The target is an esterase/lipase from Bacillales: MKYFVEDIFLNGHKQAVLLLHSFTSNAKEMHYVAKMLHNKGYTSYAPNLAGHGASPEQLFASSMEQIWKHSRQAVQFLIDEKYEAITVIGQSLGGVLGIRLANEFPEVKALCIISSPVLERPVEGLEQRVVYYSKRYLQNRGSSEQELEAFLNNHFPRPEEKLIALQQFIVETGKQLHLLKQPLFLAKGMLDEPVFHQSIDIIEQTAQSNIIMKKQYDNSGHLITLGKERQLLTEDIIRFIDGIKKRTV

The starting nanobody, numbered sequentially along its chain: QWQLVESGGGLVQAGGSLRLSCTASGRTVSDHLMGWYRQTAGNEREWVAYILRDGYTGYADSVKGRFTISRDNAKNTVYLQMNSLKPEDTAVYYCAARVSRRLDGGIILNRRSWGQGTPVTVSS

Here is the predicted structure of the unmutated complex.
């Protein structure tokens, strides 16, 4: 049986929405939001980022350069499909990519940023994400606890170079916020760590956007798209996208 | 009523230093994102530096390491210390404040308020 996650593409008749998942996740992270947007007529595209949606070894072999290139290709794909207006929705790493995409592509007309960091954080938190991902992958394959321990010992001890590169990408993206002019939707889960709350506040304060919708989700942690308030999040995003047309006209 | 008044511009030789001041009235500079921009004839205003409410600062690559933004809350003033000036730094320098208006539904409308500008000429 294959355990790979497939990209999500749901063709609609309104503008396109590109949904970018977090580090160590996959396209399923964005599935609920993608489906609900498609039910409202939007084309929804949620790719797996490079090295994601498969084995932990593929994640370790990927680079931030490949992830960035793949996110650019995802926008280019929608442009090639003749979408003139694209909204990017990104959670955590996906929002960091979204900032860069919005700065590079004029076809990106709006950006939704969910729990995304723009501050340096300890590498240990990123290491914990990799460990958790590896455990979930091996448990989903029926691996024993001994096999899990052996895998983690063999494959986890030296991800530092890639995690430092991810951290540098995040911090460097924060320095580009002064270029960001698109309407923004900003979401923070109130159960999330302070560094992410601070990051959303910095994005609000630093971006050059004239219109910002900022929302708090009191019962949500880091991954709001997977939590109890994902329906409320999606309704707020739809209201934001619909509201841009009224304010820009 | 938000007013920003720049001062401290002038003529300086390359390698020299200037300190620009932006004094605000009507609002408190520490409550807003404050920034410096510059403009040469026929071009759009270029971002130079900002200072956030909590004091965090950012700089354009062309001025990083040479320019320092700071503020004095008691004087309600933001400064731009410009060292190691180059002829390329010749421009009219503008202070800007981002003024936010909060609406229902979590909506924030942002507008920038500009000073009148202070010219800086760096001769070679």
């Amino acid at each position: 049986m294959k355990y790979f996650v497939e990209d999500i593409f749901l063709n609609g008749h309104k503008q396109a929405v590109l949904l970018l998942h977090s580090f160590t996740s996959n396209a399923k992270e964005m599935h609920y939001v993608a489906k609900m947007l498609h039910n409202k007529g939007y084309t929804s595209y949620a790719p797996n980022l490079a090295g994601h949606g498969a084995s932990p070894e593929q994640l370790f072999a990927s680079s931030m350069e490949q992830i960035w290139k793949h996110s650019r290709q995802a926008v280019q794909f929608l442009i090639d499909e003749k979408y003139e207006a694209i909204t990017v929705i990104g959670q955590s790493l996906g929002g960091v990519l979204g900032i860069r995409l919005a700065n590079e592509f004029p076809e990106v007309k709006a950006l939704c940023i969910i729990s995304s960091p723009v501050l340096e954080r300890p590498v240990e938190g990123l290491e914990q994400r990799v460990v958790y991902y590896s455990k979930r992958y091996l448990q989903n394959r029926g691996s024993s606890e001994q096999e899990l321990e052996a895998f983690l010992n063999n494959h986890f001890p030296r991800p530092e170079e890639k995690l430092i590169a991810l951290q540098q990408f995040i911090v460097e993206t924060g320095k580009q916020l002064h270029l960001l002019k698109q309407p923004l939707f900003l979401a923070k889960g109130m159960l999330d760590e302070p560094v992410f709350h601070q990051s959303i506040d910095i994005i609000e304060q630093t971006a050059q956007s004239n219109i910002i919708m900022k929302k708090q989700y009191d019962n949500s942690g880091h991954l709001i798209t997977l939590g109890k308030e994902r329906q409320l999040l999606t309704e707020d995003i739809i209201r934001f996208i619909d509201g841009i047309k009224k304010r820009t006209v | 009523q938000w007013q920003l008044v720049e001062s401290g511009g002038g003529l300086v030789q390359a390698g020299g230093s200037l300190r620009l001041s932006c004094t605000a009235s009507g609002r408190t500079v520490s409550d807003h994102l404050m920034g410096w921009y510059r403009q040469t004839a026929g071009n759009e205003r270029e971002w130079v530096a900002y200072i956030l409410r909590d004091g965090y600062t950012g700089y354009a690559d062309s001025v990083k390491g040479r320019f320092t933004i700071s503020r004095d809350n008691a004087k309600n003033t933001v400064y731009l210390q410009m060292n190691s000036l180059k002829p390329e730094d010749t421009a009219v320098y503008y202070c800007a404040a981002r003024v936010s208006r909060r609406l229902d539904g979590g909506i924030i409308l942002n507008r920038r308020s500009w000073g009148q500008g202070t010219p800086v000429t760096v001769s070679s």

All structures and outcomes here are computed predictions, not laboratory measurements.

Q: Is the design with proline in place of Leu33 predicted to be a stronger binder?

A: Yes, far stronger, and it becomes the incumbent. Both residues sit against target Gln205 from CDR1. The gains come in CDR2, where Leu52 now meets target Gln205 and Thr206, and Arg53 forms a salt bridge with target Glu204. Proline's rigidity may help position the neighbouring loop.

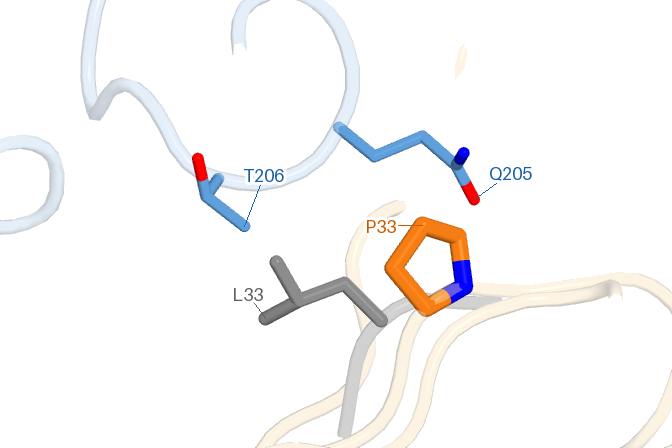
Proline (new, orange) in place of Leu33 (old, gray), with target Gln205 and Thr206 (blue). These views use one predicted model apiece and draw its polar contacts as dashes; only those that persist from model to model count as bonds in the text.

Q: Is predicted binding worse or better with valine in place of Ile108?

A: Far worse. In CDR3, isoleucine nestles among target Glu204, Ile212 and Lys214. Valine keeps the backbone hydrogen bond to Ile212 but loses that packing, probably because it is too short. Binder Arg102 also loses its salt bridge to Glu204.

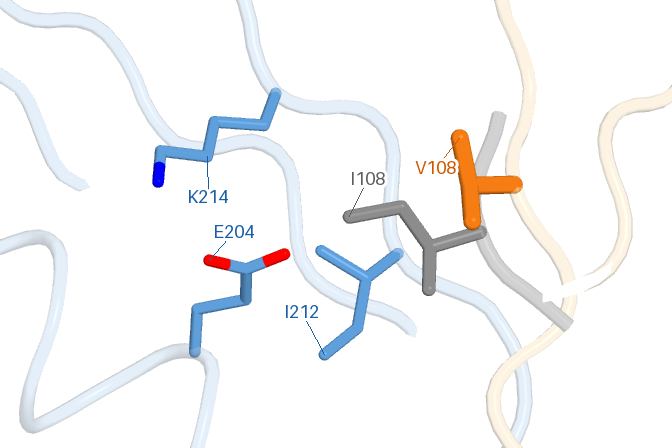
Valine in place of Ile108, with target Glu204, Ile212 and Lys214.

Q: Does threonine in place of Gly105 help, hurt or leave predicted binding unchanged?

A: It hurts greatly. This CDR3 glycine hydrogen-bonds through its backbone to target Lys215, whereas threonine makes no lasting contact. The adjacent backbone bond between binder Gly106 and target Lys214 goes too, suggesting that a branched side chain distorts the loop.

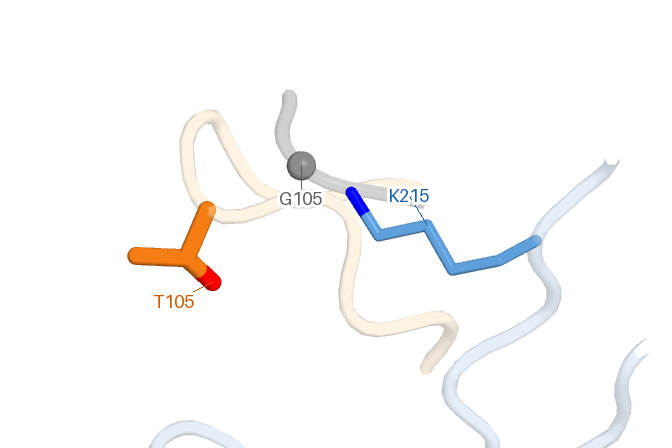
Threonine in place of Gly105, with target Lys215.

Q: Would the design with isoleucine in place of Arg112 be expected to bind less well than the incumbent?

A: No, it is predicted to bind better, so Ile112 joins Pro33 in the incumbent. Arginine at this CDR3 position rests against target Gln208, which isoleucine only grazes. The contacts do not explain the gain.

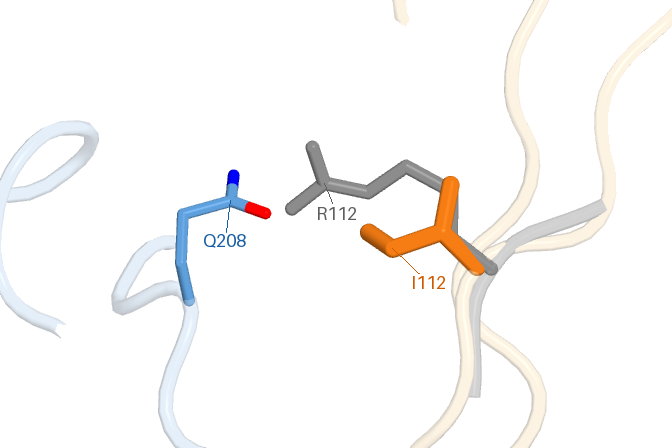
Isoleucine in place of Arg112, with target Gln208.

Q: Does threonine in place of Ile107 make a stronger predicted binder?

A: No, a far weaker one. Isoleucine in CDR3 lies against Met213 on a target strand. Threonine only brushes target Ile211, Ile212 and Met213, and binder Ile108 loses contact with target Lys214. A smaller, polar side chain seems poorly suited to this hydrophobic patch.

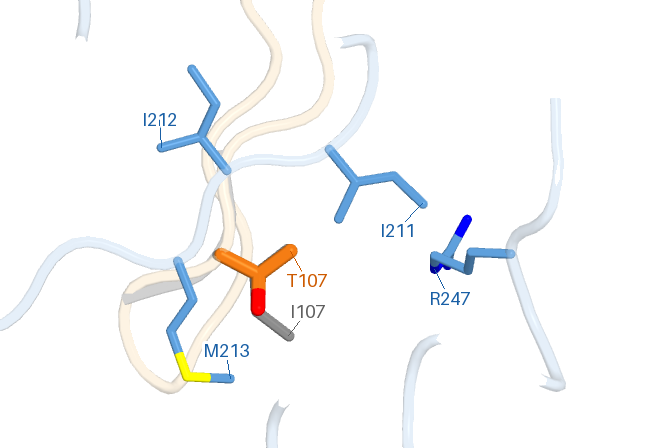
Threonine in place of Ile107, with target Ile211, Ile212, Met213 and Arg247.

Q: Is modelled binding worse or better with aspartate in place of Gly105?

A: Worse. Aspartate keeps the backbone bond to target Lys215 and adds salt bridges to that lysine and target Arg239, yet binder Ile108 comes away from target Lys214. Both replacements for Gly105 lose ground, so the loop may need glycine's flexibility, with charge pairing only partly compensating.

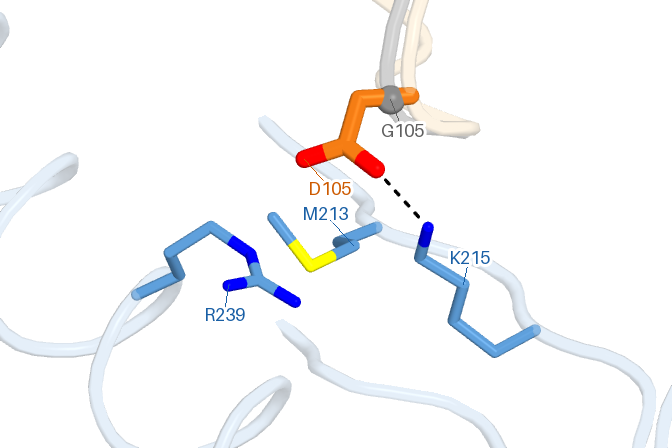
Aspartate in place of Gly105, with target Met213, Lys215 and Arg239.

Q: How does methionine in place of Ile108 rate in the prediction: helpful, harmful or neutral?

A: Very harmful. Like valine, methionine retains the backbone bond to target Ile212 but gives up the side-chain contacts with target Glu204, Ile212 and Lys214. Binder Gly106 also loses its backbone bond to Lys214. With both a shorter and a longer hydrophobic residue faring badly, isoleucine's shape appears to matter.

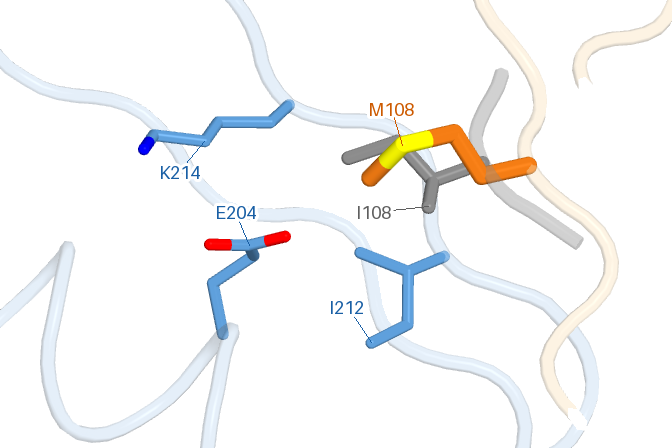
Methionine in place of Ile108, with target Glu204, Ile212 and Lys214.

Q: With histidine in place of Pro33, is the design predicted to bind less well than the incumbent?

A: Yes, much less well. Histidine trades proline's packing against target Gln205 for a hydrogen bond to its backbone. Binder Arg53 loses its bonds to target Glu204 and Gln205, and binder Leu52 leaves target Ile202. This fits the idea that proline supports CDR2.

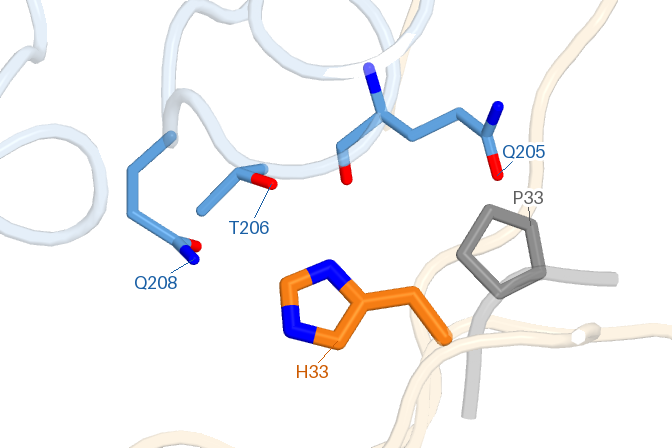
Histidine in place of Pro33, with target Gln205, Thr206 and Gln208.

Q: Is the design with aspartate in place of Gly106 computed to be a stronger binder?

A: No, it is much weaker. Aspartate preserves this CDR3 position's backbone bond to target Lys214 and adds packing and a salt bridge with target Lys215. However, binder Arg102 loses its salt bridge to target Glu204, and binder Ile108 its contact with Lys214. The new charge pair seems to come at the expense of the loop's fit.

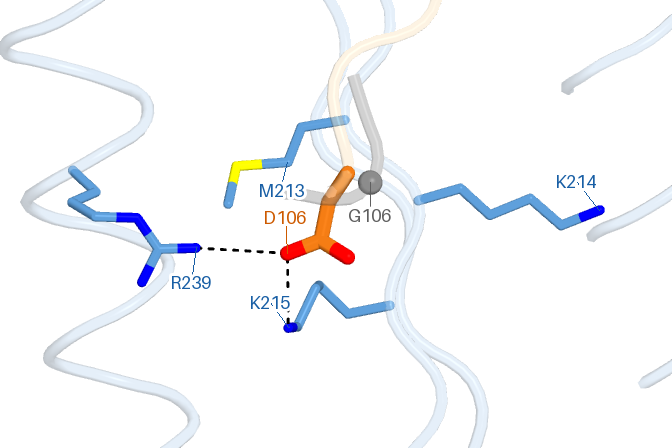
Aspartate in place of Gly106, with target Met213, Lys214, Lys215 and Arg239.

Q: Is binding expected to be worse or better with asparagine in place of Leu109?

A: Worse. Either residue at this CDR3 position makes only light contact with target Asn210 and Ile211, so the contacts leave the drop unexplained. Leucine's hydrophobicity may be the better match for Ile211.

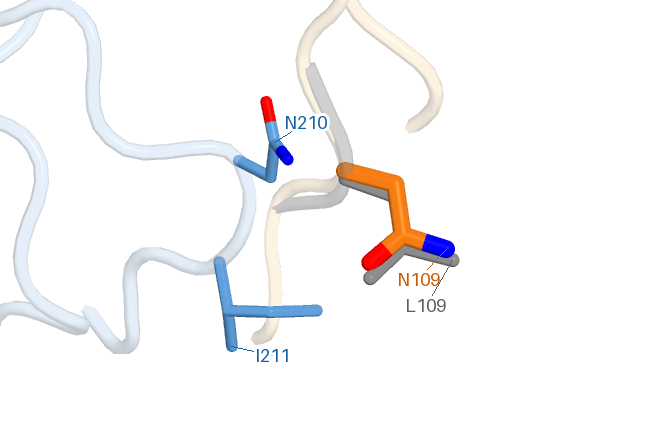
Asparagine in place of Leu109, with target Asn210 and Ile211.

Q: Together, are glutamine in place of Pro33 and threonine in place of Arg53 predicted to help, hurt or be neutral?

A: They hurt greatly. Glutamine scarcely reaches target Gln205, where proline sits snugly. Threonine hydrogen-bonds to Gln205 but cannot replace arginine's salt bridge to target Glu204, and binder Leu52 loses contact with target Ile202 and Thr206. Neither substitution can be blamed alone.

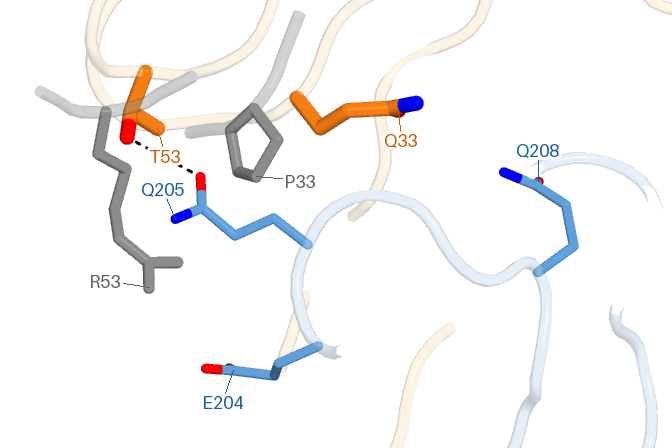
Glutamine in place of Pro33 and threonine in place of Arg53, with target Glu204, Gln205 and Gln208.

Q: Would the design with leucine in place of Arg98 and serine in place of Leu109 be expected to bind less well than the incumbent?

A: Yes, far less well. In the incumbent's CDR3, Arg98 hydrogen-bonds to the backbone of target Gln205 and Ala207, while Leu109 skims target Asn210 and Ile211. The new design cannot be placed reliably on the target, so its contacts are unknown, as is each substitution's share of the loss.

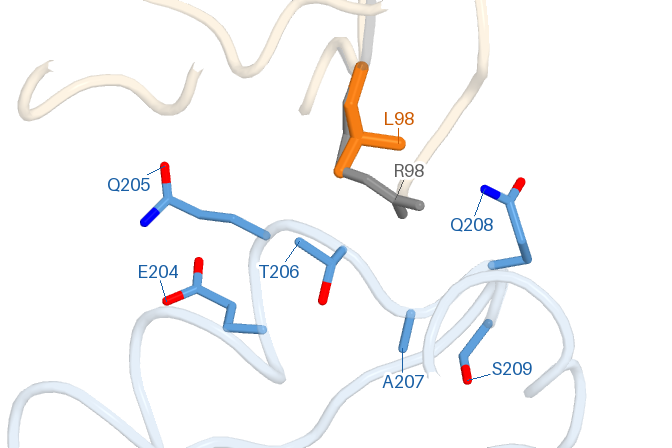
Leucine in place of Arg98, laid onto the earlier design's pose, with target Glu204 through Ser209.

Q: Does tyrosine in place of Asn110 give a stronger predicted binder?

A: No, it is predicted to bind about as well, and the incumbent stays. Asparagine in CDR3 hydrogen-bonds to the backbone of target Ser209 and Asn210. With tyrosine the nanobody shifts, and the new residue lies against target Glu204, Ile212 and Lys214, the site Ile108 holds in the incumbent. New framework contacts with target Gln208 and Lys181 may offset those CDR2 loses with target Leu119 and Ile202.

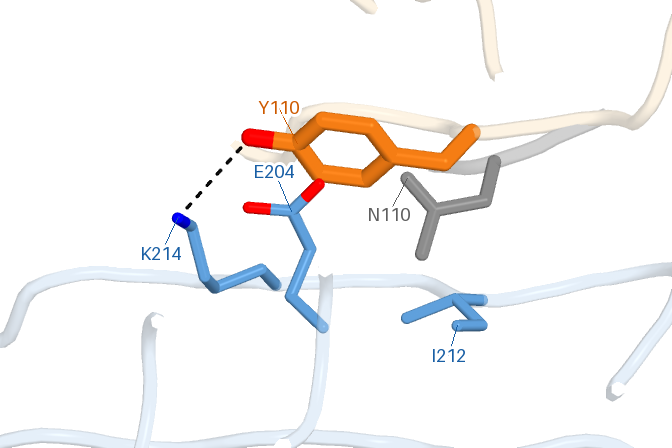
Tyrosine in place of Asn110, with the old binder laid onto the new pose beside target Glu204, Ile212 and Lys214.

Q: Is computed binding worse or better with glutamine in place of Arg98?

A: Neither; it is about the same, and Arg98 stays. Glutamine still leans on target Gln205, but hydrogen-bonds to the target backbone at Glu204 instead of Gln205 and Ala207. Donating a hydrogen bond may matter more here than carrying a charge.

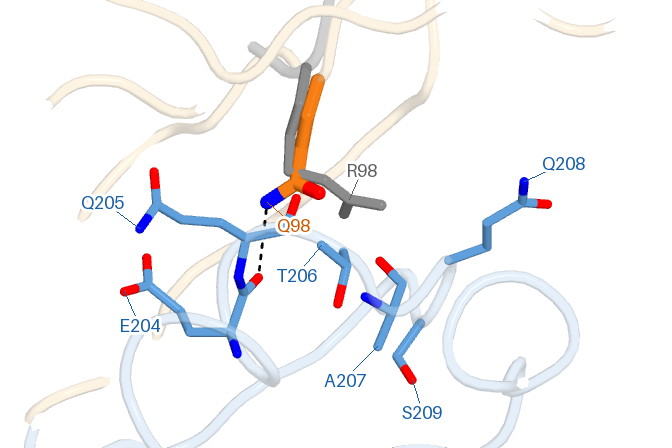
Glutamine in place of Arg98, with target Glu204 through Ser209.

Q: Do leucine in place of Gly58 and asparagine in place of Ile112 together help, hurt or leave predicted binding unchanged?

A: They help, and both are kept. In CDR2, where glycine has no steady contact, leucine lightly touches target Gly174, Ile202 and Thr206. Asparagine hydrogen-bonds to target Gln208, which isoleucine only grazes. Binder Tyr50 gains contact with target His178 and hydrogen bonds to Gln208 and the Thr206 backbone, while binder Tyr37 loses its bond to Gln208. Either substitution, or both, could account for the improvement.

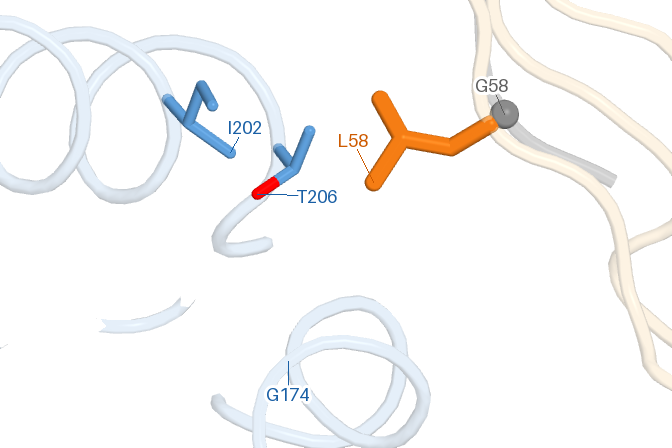
Leucine in place of Gly58, with target Gly174, Ile202 and Thr206.

The best design overall carries Pro33, Leu58 and Asn112, and is predicted to bind far better than the start: QWQLVESGGGLVQAGGSLRLSCTASGRTVSDHPMGWYRQTAGNEREWVAYILRDGYTLYADSVKGRFTISRDNAKNTVYLQMNSLKPEDTAVYYCAARVSRRLDGGIILNRNSWGQGTPVTVSS

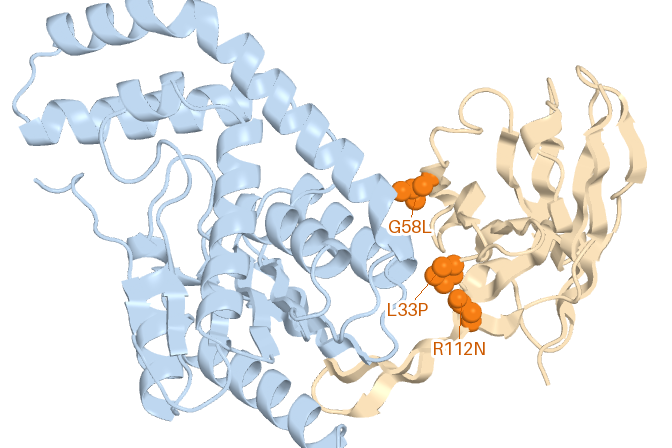
The whole final complex, with the target in pale blue, the binder in pale orange and side chains that differ from the start as orange spheres.

Against this target, the predictions favor a CDR3 that pairs backbone to backbone with target Asn210, Ile212 and Lys214 through binder positions 110, 108 and 106. That stretch does best with glycine at 105 and 106, hydrophobic residues at 107 and 109, and isoleucine at 108. Nearby, binder Arg102 pairs with target Glu204, and position 98 accepts arginine or glutamine as a hydrogen-bond donor to the target backbone.

Along the target helix bearing Ile202 to Thr206, the predictions favor binder Pro33, hydrophobic packing from Leu52 and Tyr56, and a salt bridge from Arg53. Leucine at 58 and asparagine at 112 are favored as a pair. They argue against adding side chains at 105 or 106 even to gain salt bridges, making 107 or 109 polar, reshaping 108, or exchanging Pro33 for a larger polar residue.